Side-chain substitutions in a minibinder against a deaminase

Target deaminase: METISTNKAPKAIGPYSQAVKVNSFIFTSGQIPLTKDGELIDGNIKEQTEQVFKNLIAVLEAEQLTLNDVVKVTVYLKDMNEFQEMNEVYATYFKEHKPARSTVEVARLPKDVKVEIEMIAFKSE

Starting minibinder, 85 residues: GVKDLKVEVETQKVKVNGRDFTVVSYRITDKNGEVLIYQLRIYEDGEKKALAAVKKNKDGSLEVFEVTSEISREEAEEIARKLLQ

Computed backbone of the complex, before any changes:
């Protein structure tokens, strides 16, 4: 198992990795809308979703992967009523390539953010 | 490529060491139906406790790789054995 880290995404806070590689798969931890310097994006669902995608893209780039390599996305929302606005941003990142997706509402997210996203990617070699 | 992969999801309940877990299992297979990898998302009392990748070796044994975990490695391994073997 290989652990993955990058300075271009928020540091892992606690006993976890930003991602791990097992076989040809990359499993990210959930990303919340912090900047790489650890600042919370205290904005609406769209602004937070943008930052989460920036973080995930940075983690994937550490393995020379892009969003086109993503197999599965799980989206965690604090409020399912914000799904459409989250989805508007999501759709700008997954236009032609559309991985499997689950969206779930949760009671609370770290730092009381509105959105957290995790991904599984496949590295074809 | 990625488009040749299938993702199947199953939710199961399991008891380990007297603790009750709800586990969402993701099974990723190739076009021939061969399992390439599993991911387990493990809940206890509605709280996410672990996210782990699981590799099945040719001899049938399982290797658990934790991405995040608030449970012991031994518990994650036992959960994987009960659900994936």
């Amino acid at each position: 198992m290989e652990t993955i880290s990058t300075n271009k995404a928020p540091k892992a806070i606690g006993p976890y990795s930003q991602a791990v590689k097992v076989n040809s798969f990359i499993f990210t931890s959930g990303q919340i809308p912090l900047t790489k310097d650890g600042e919370l994006i205290d904005g609406n669902i769209k602004e937070q979703t943008e930052q989460v995608f920036k973080n995930l893209i940075a983690v994937l780039e550490a393995e020379q992967l892009t969003l086109n390599d993503v197999v599965k996305v799980t989206v965690y929302l604090k409020d399912m009523n914000e799904f459409q606005e989250m989805n508007e941003v999501y759709a700008t990142y997954f236009k032609e390539h559309k991985p499997a997706r689950s969206t779930v509402e949760v009671a609370r997210l770290p730092k009381d953010v509105k959105v957290e996203i995790e991904m599984i990617a496949f590295k074809s070699e | 490529g990625v488009k040749d992969l299938k993702v199947e999801v199953e939710t199961q309940k399991v008891k380990v060491n007297g603790r009750d877990f709800t586990v969402v299992s993701y099974r990723i297979t190739d076009k021939n139906g061969e399992v390439l990898i599993y991911q387990l998302r493990i809940y206890e009392d509605g709280e996410k406790k672990a996210l782990a990748a699981v590799k099945k070796n040719k001899d049938g044994s399982l290797e658990v790789f934790e991405v995040t975990s608030e449970i012991s490695r031994e518990e994650a391994e036992e959960i994987a054995r009960k659900l994936l073997q």

The site lies mostly on the target's strands. Target Val22, Phe25, Phe27, Ile120 and Phe122 form a hydrophobic patch, covered by binder residues including Leu5, Ile28, Ile37 and Gln39. Target Lys72, Tyr76, Glu116 and Glu118 form a more polar region, met by binder Tyr26, Arg41 and Lys48. All structures and binding outcomes here are computed, and none is measured.

Each step alters the parent sequence, meaning the best design so far, and is compared with it.

What happens when binder Lys48, on strand 4, changes to Leu?

Result: The variant comes out about level in the prediction and is not kept. Leucine gives up the salt bridges to target Glu116 and Glu118, which suggests that lysine gains little from them overall.

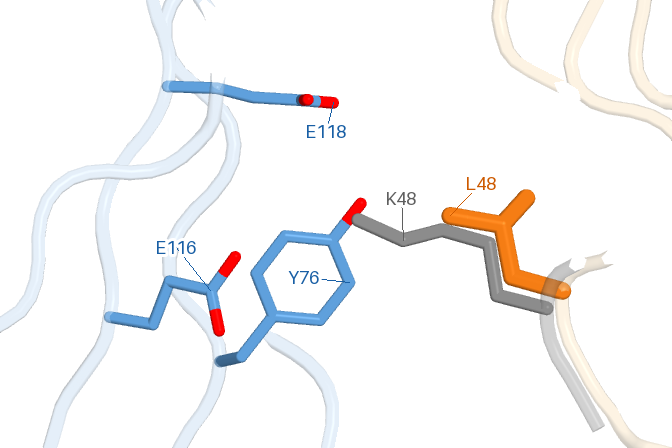
Lys48 to Leu near target Tyr76, Glu116 and Glu118, with the old side chain gray, the new one orange and target residues blue. Dashes in these pictures mark polar contacts in a single prediction; the description keeps to bonds found in a majority of the models.

How does Lys82 to Ala, in the binder's helix, fare?

Result: It comes out far behind in the prediction. Lys82 has no stable contact with the target, yet the variant cannot be placed reliably. The contacts do not explain this.

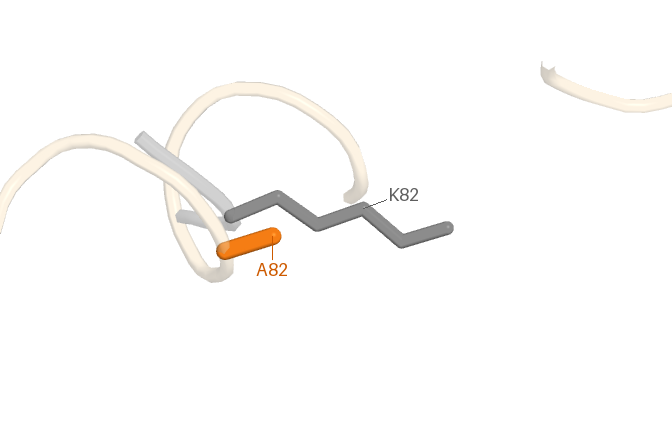
Lys82 to Ala, laid onto the parent's pose, with no target residue close enough to draw.

What about binder Lys55 to Thr, on strand 4?

Result: The prediction puts it behind. Lys55 rests against target Asn23, which the shorter threonine may not reach, though the variant's binding position is uncertain.

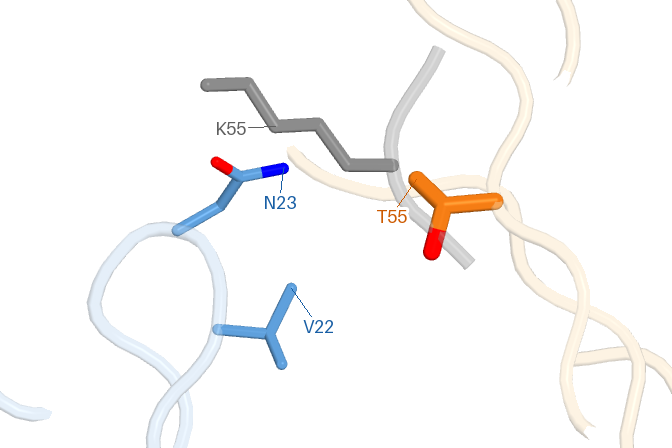
Lys55 to Thr beside target Val22 and Asn23.

What does Lys48 to Arg do for the binder?

Result: Arginine comes out far ahead in the prediction and enters the parent sequence. It keeps the salt bridge to target Glu116, loses the one to Glu118 and now lies against Tyr76. Its flat, charged guanidinium group probably suits a spot that is both aromatic and acidic.

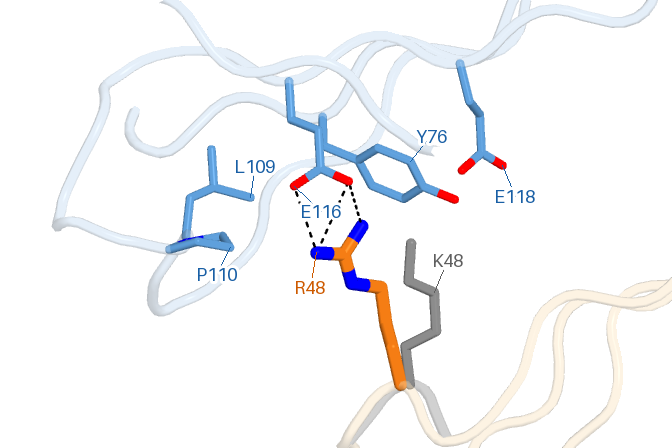
Lys48 to Arg among target Tyr76, Leu109, Pro110, Glu116 and Glu118.

And if binder Arg48 changes to Asp?

Result: This step falls far behind in the prediction, with no dependable model of the complex. A short acid probably cannot replace arginine's packing on target Tyr76, and would repel Glu116.

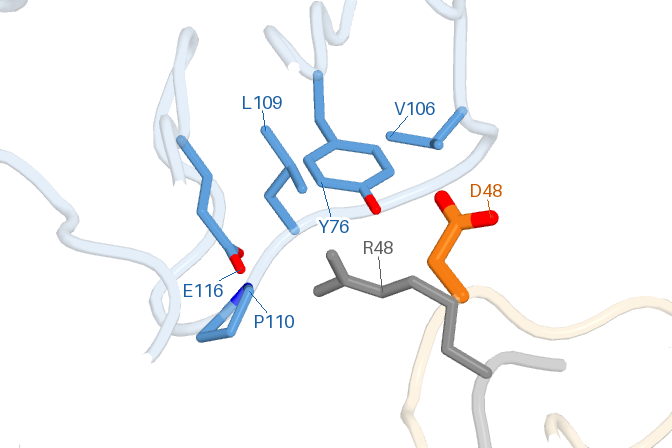
Arg48 to Asp, laid onto the parent's pose, near target Tyr76 and Glu116.

How do binder Ile28 to Leu, on strand 2, and Ala53 to Ile, on strand 4, work together?

Result: The pair comes out behind in the prediction. Leu28 still meets target Phe25 and Ile120, while Ile53 keeps target Phe27 and adds Val22. However, binder Arg41 and Arg48 lose contacts with target Tyr76, and binder Leu51 leaves target Glu118. Reshaping the hydrophobic side may disturb the polar side.

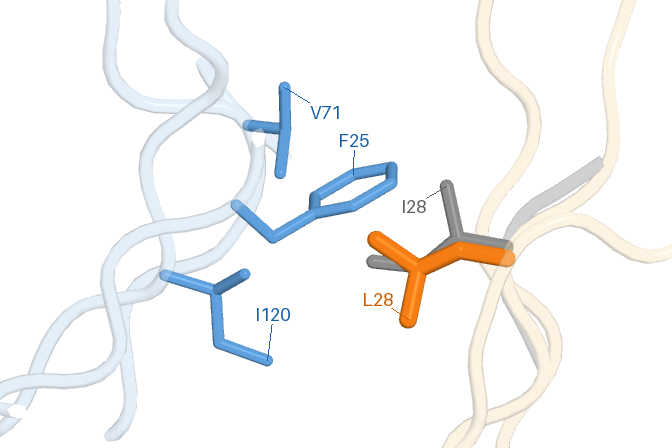
Ile28 to Leu with target Phe25, Val71 and Ile120.

What follows from Phe65 to Tyr with Glu66 to Gly, on binder strand 5?

Result: The variant trails in the prediction. Either ring covers target Met1 and Val22, and position 66 only grazes target Val20 in both designs. Binder Arg41 and Arg48 trade partners, with Arg41 taking over the packing on target Tyr76 and Arg48 the bridge to Glu118. Glycine may loosen the strand, but neither substitution is tested alone.

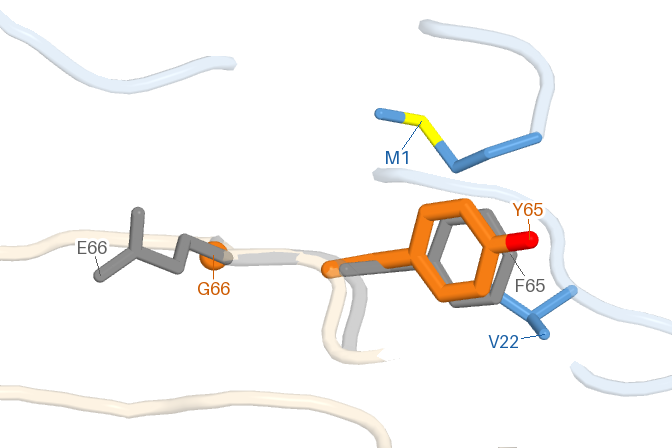
Phe65 to Tyr and Glu66 to Gly, with target Met1 and Val22.

Where does binder Gln39 to Phe, on strand 3, land?

Result: It lands far behind in the prediction. Gln39 fits against target Phe27 and Ile120, whereas the variant finds no convincing placement. A rigid ring may be too bulky here despite the hydrophobic neighbours.

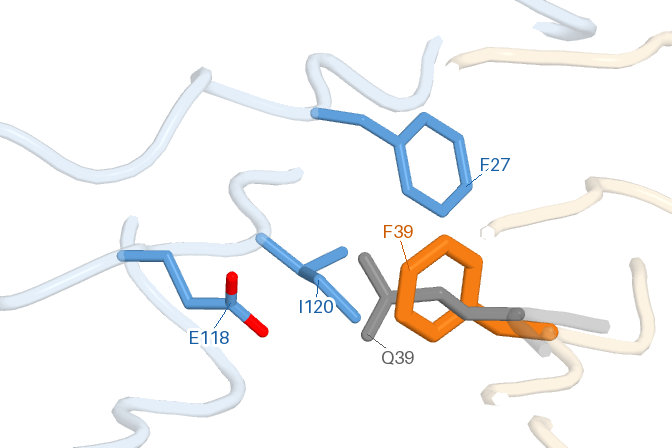
Gln39 to Phe beside target Phe27, Glu118 and Ile120.

What if binder Tyr43 to Trp, on strand 3, accompanies Arg48 to Gln?

Result: Together they come out behind in the prediction. Tyr43 only skims target Tyr76, while tryptophan packs against it and Val106. Gln48, however, loses the salt bridge to target Glu116 and scarcely reaches Tyr76, which may outweigh that gain.

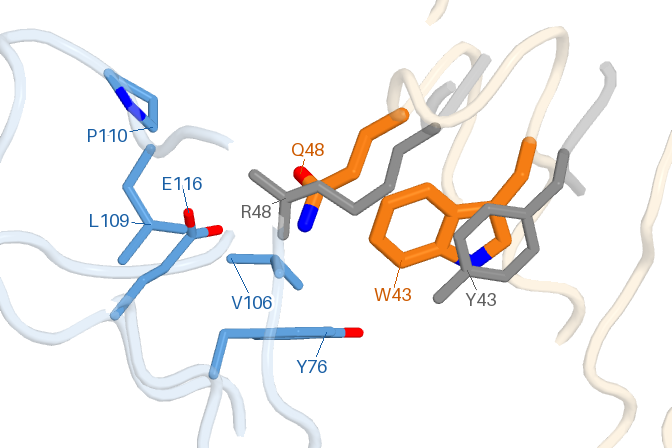
Arg48 to Gln and Tyr43 to Trp near target Tyr76, Val106 and Glu116.

How does the binder fare with Arg48 to Gln and Ala53 to Val?

Result: The prediction places it far behind. Val53 adds target Val22 to its Phe27 contact, but Gln48 holds neither target Tyr76 nor Glu116. Binder Gln39, Leu51 and Val67 also part from target Ile120, Glu118 and Ser29, respectively. Each substitution's share is unknown.

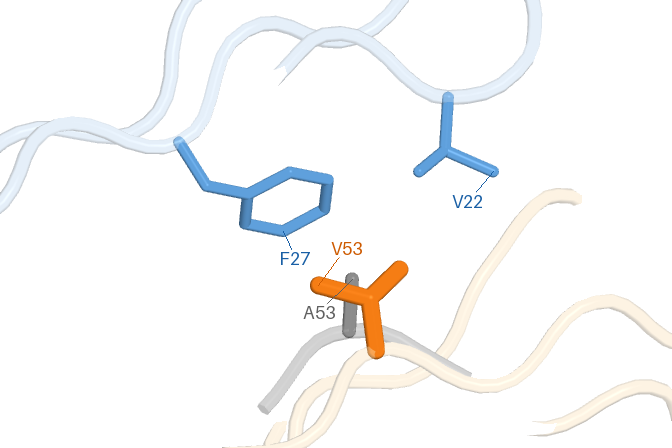
Ala53 to Val with target Val22 and Phe27.

What is the effect of Ser69 to Asp, on binder strand 5?

Result: Aspartate comes out far behind in the prediction. It packs against target Pro15, which serine only brushes, and the salt bridge to target Glu118 passes from binder Arg41 to Arg48. Placing a charge against nonpolar proline may be costly, but the contacts give no clear cause.

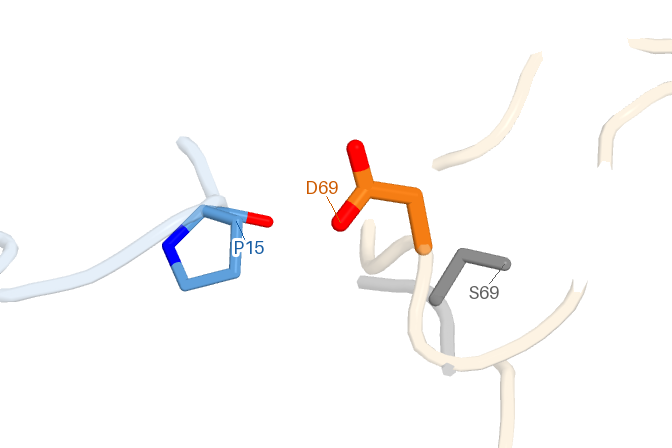
Ser69 to Asp next to target Pro15.

What comes of Ile37 to Ala, on binder strand 3?

Result: The design drops far behind in the prediction. Isoleucine spans target Val22, Phe25 and Phe27, while alanine reaches only Phe25, probably leaving a gap over the hydrophobic patch.

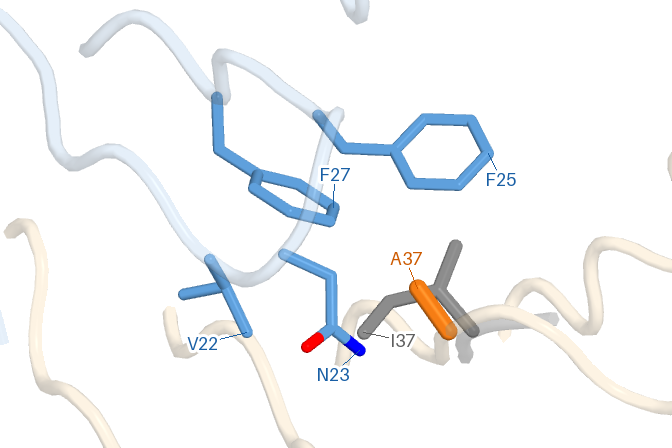
Ile37 to Ala with target Val22, Asn23, Phe25 and Phe27.

How does Val9 to Glu, on binder strand 1, compare?

Result: It comes out ahead in the prediction and is carried forward. Valine has no lasting target contact, whereas glutamate hydrogen-bonds to target Ser102, plausibly extending the interface. Binder Arg48 also gains a hydrogen bond to target Tyr76 and takes the Glu118 bridge from binder Arg41, which settles against Tyr76.

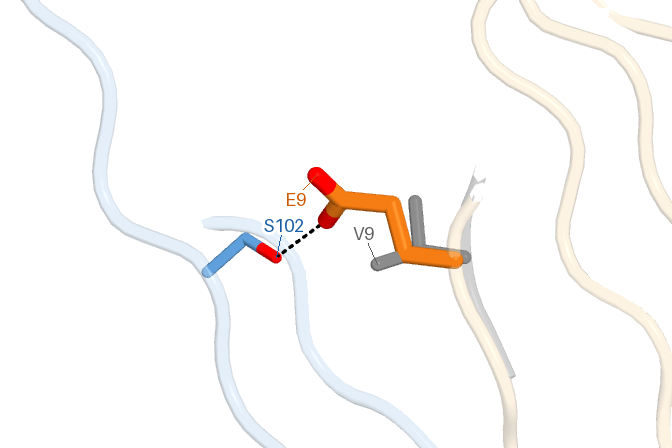
Val9 to Glu beside target Ser102.

What happens with binder Tyr43 to Phe?

Result: The prediction is roughly a tie, so the parent sequence stays. The faint contact with target Tyr76 disappears, and binder Arg41 and Arg48 revert to their previous contacts. That suggests their rearrangement matters little by itself.

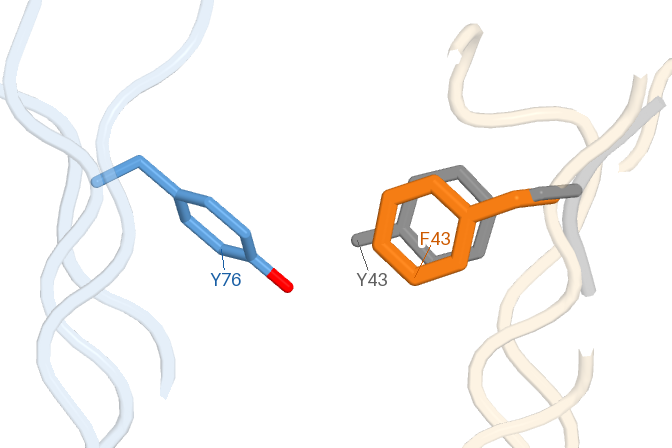
Tyr43 to Phe near target Tyr76.

What do binder Tyr26 to Asp, on strand 2, and Glu66 to Leu do together?

Result: They come out far ahead in the prediction, and both join the parent sequence. Asp26 keeps tyrosine's packing against target Lys72 and adds a salt bridge, and binder Glu9 now pairs with that lysine too. Leu66, like glutamate, hardly reaches target Val20. Binder Arg41 shifts from target Tyr76 to Thr74, near the like charge of Lys72, while binder Arg48 loses its Tyr76 hydrogen bond and Glu118 bridge. Charge pairing around Lys72 is the likely benefit, although the step isolates neither substitution.

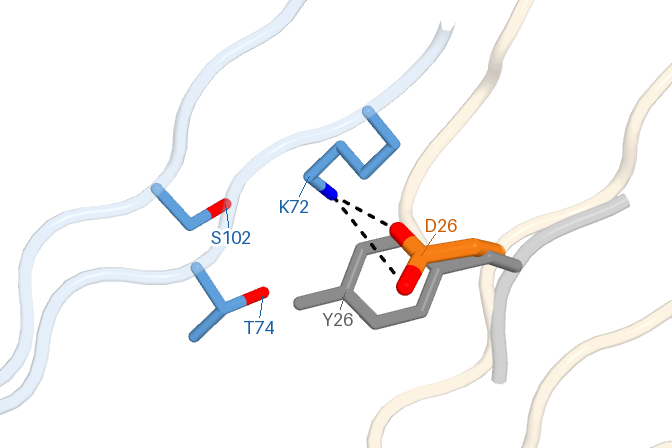
Tyr26 to Asp with target Lys72, Thr74 and Ser102.

What about binder Leu5 to Tyr, in the opening loop, with Leu51 to Val, on strand 4?

Result: This pair finishes behind in the prediction. Tyr5 leaves target Phe25 and Phe122 for Val71, and binder Val2 loses target Asp69 and Val71. The shorter Val51 keeps little of leucine's contact with target Glu118. Either substitution could be responsible.

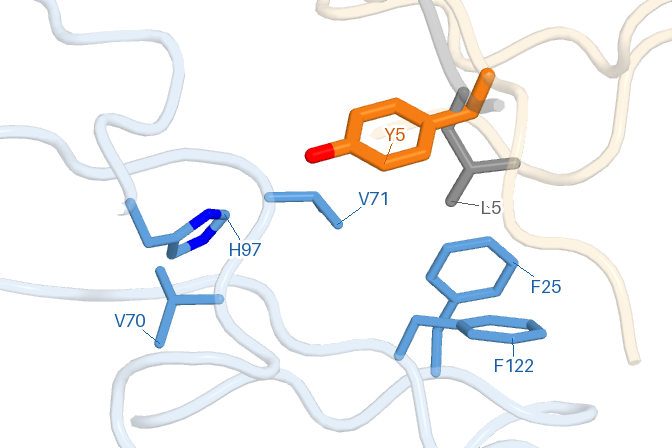
Leu5 to Tyr near target Phe25, Val71 and Phe122.

How does binder Ile28 to Phe fare alongside Leu36 to Tyr, on strand 3?

Result: The prediction leaves them behind the parent sequence. Phe28 keeps target Phe25 and Ile120 and adds Val71 and Lys72, while position 36 stays on target Phe25. Yet binder Val7 loses target Ala100, and binder Glu47 loses its salt bridge to target Arg108. The rings may nudge the binder out of position.

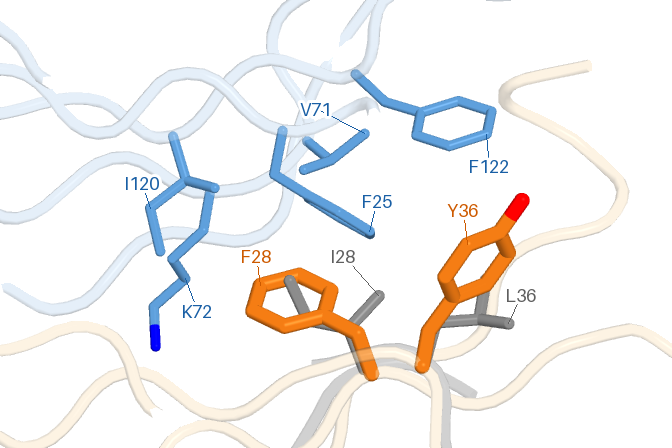
Ile28 to Phe and Leu36 to Tyr among target Phe25, Val71, Lys72 and Ile120.

What does binder Arg48 to Trp do?

Result: Tryptophan comes out behind in the prediction. It retains neither the packing on target Tyr76 nor the bridge to Glu116, so a large flat group alone seems insufficient.

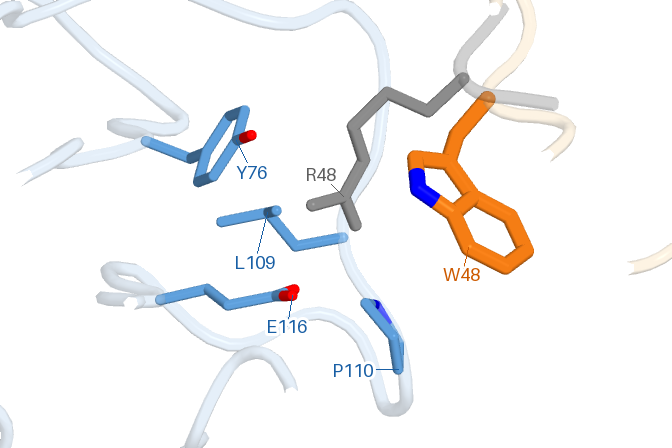
Arg48 to Trp near target Tyr76, Leu109, Pro110 and Glu116.

The best design overall carries Val9 to Glu, Tyr26 to Asp, Lys48 to Arg and Glu66 to Leu. It comes out far ahead of the start in the prediction, with a confidently modelled interface.

Final sequence: GVKDLKVEEETQKVKVNGRDFTVVSDRITDKNGEVLIYQLRIYEDGERKALAAVKKNKDGSLEVFLVTSEISREEAEEIARKLLQ

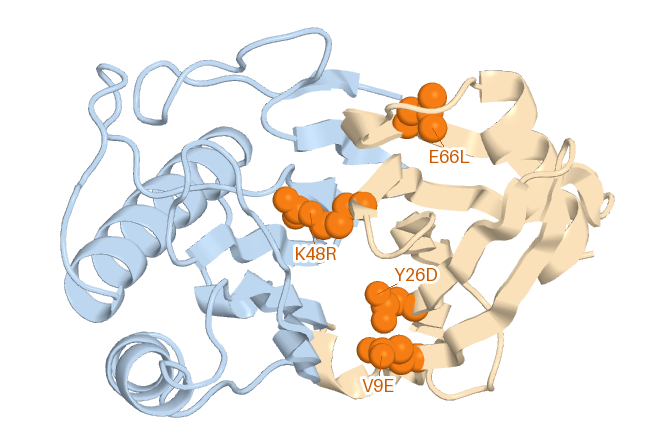
The whole final complex, with the target pale blue, the binder pale orange and side chains that differ from the start as orange spheres.

The predictions favor close-fitting cover of the target's hydrophobic patch. Binder Ile37 spans target Val22, Phe25 and Phe27, supported by binder Leu5, Ile28, Leu36, Gln39 and Phe65. Alanine at binder position 37 and phenylalanine at 39 are strongly disfavored. Larger side chains at 5, 28, 36 and 53 also trail, though they are tested only in combinations.

In the polar region, the predictions favor arginine at binder position 48, against target Tyr76 and Glu116, over every alternative tried. They also favor acids at binder positions 9 and 26, facing target Ser102 and Lys72, with the caveat that Asp26 is tested only together with Leu66. Elsewhere on the binder, they favor keeping Lys55 and Lys82 and avoiding aspartate at position 69.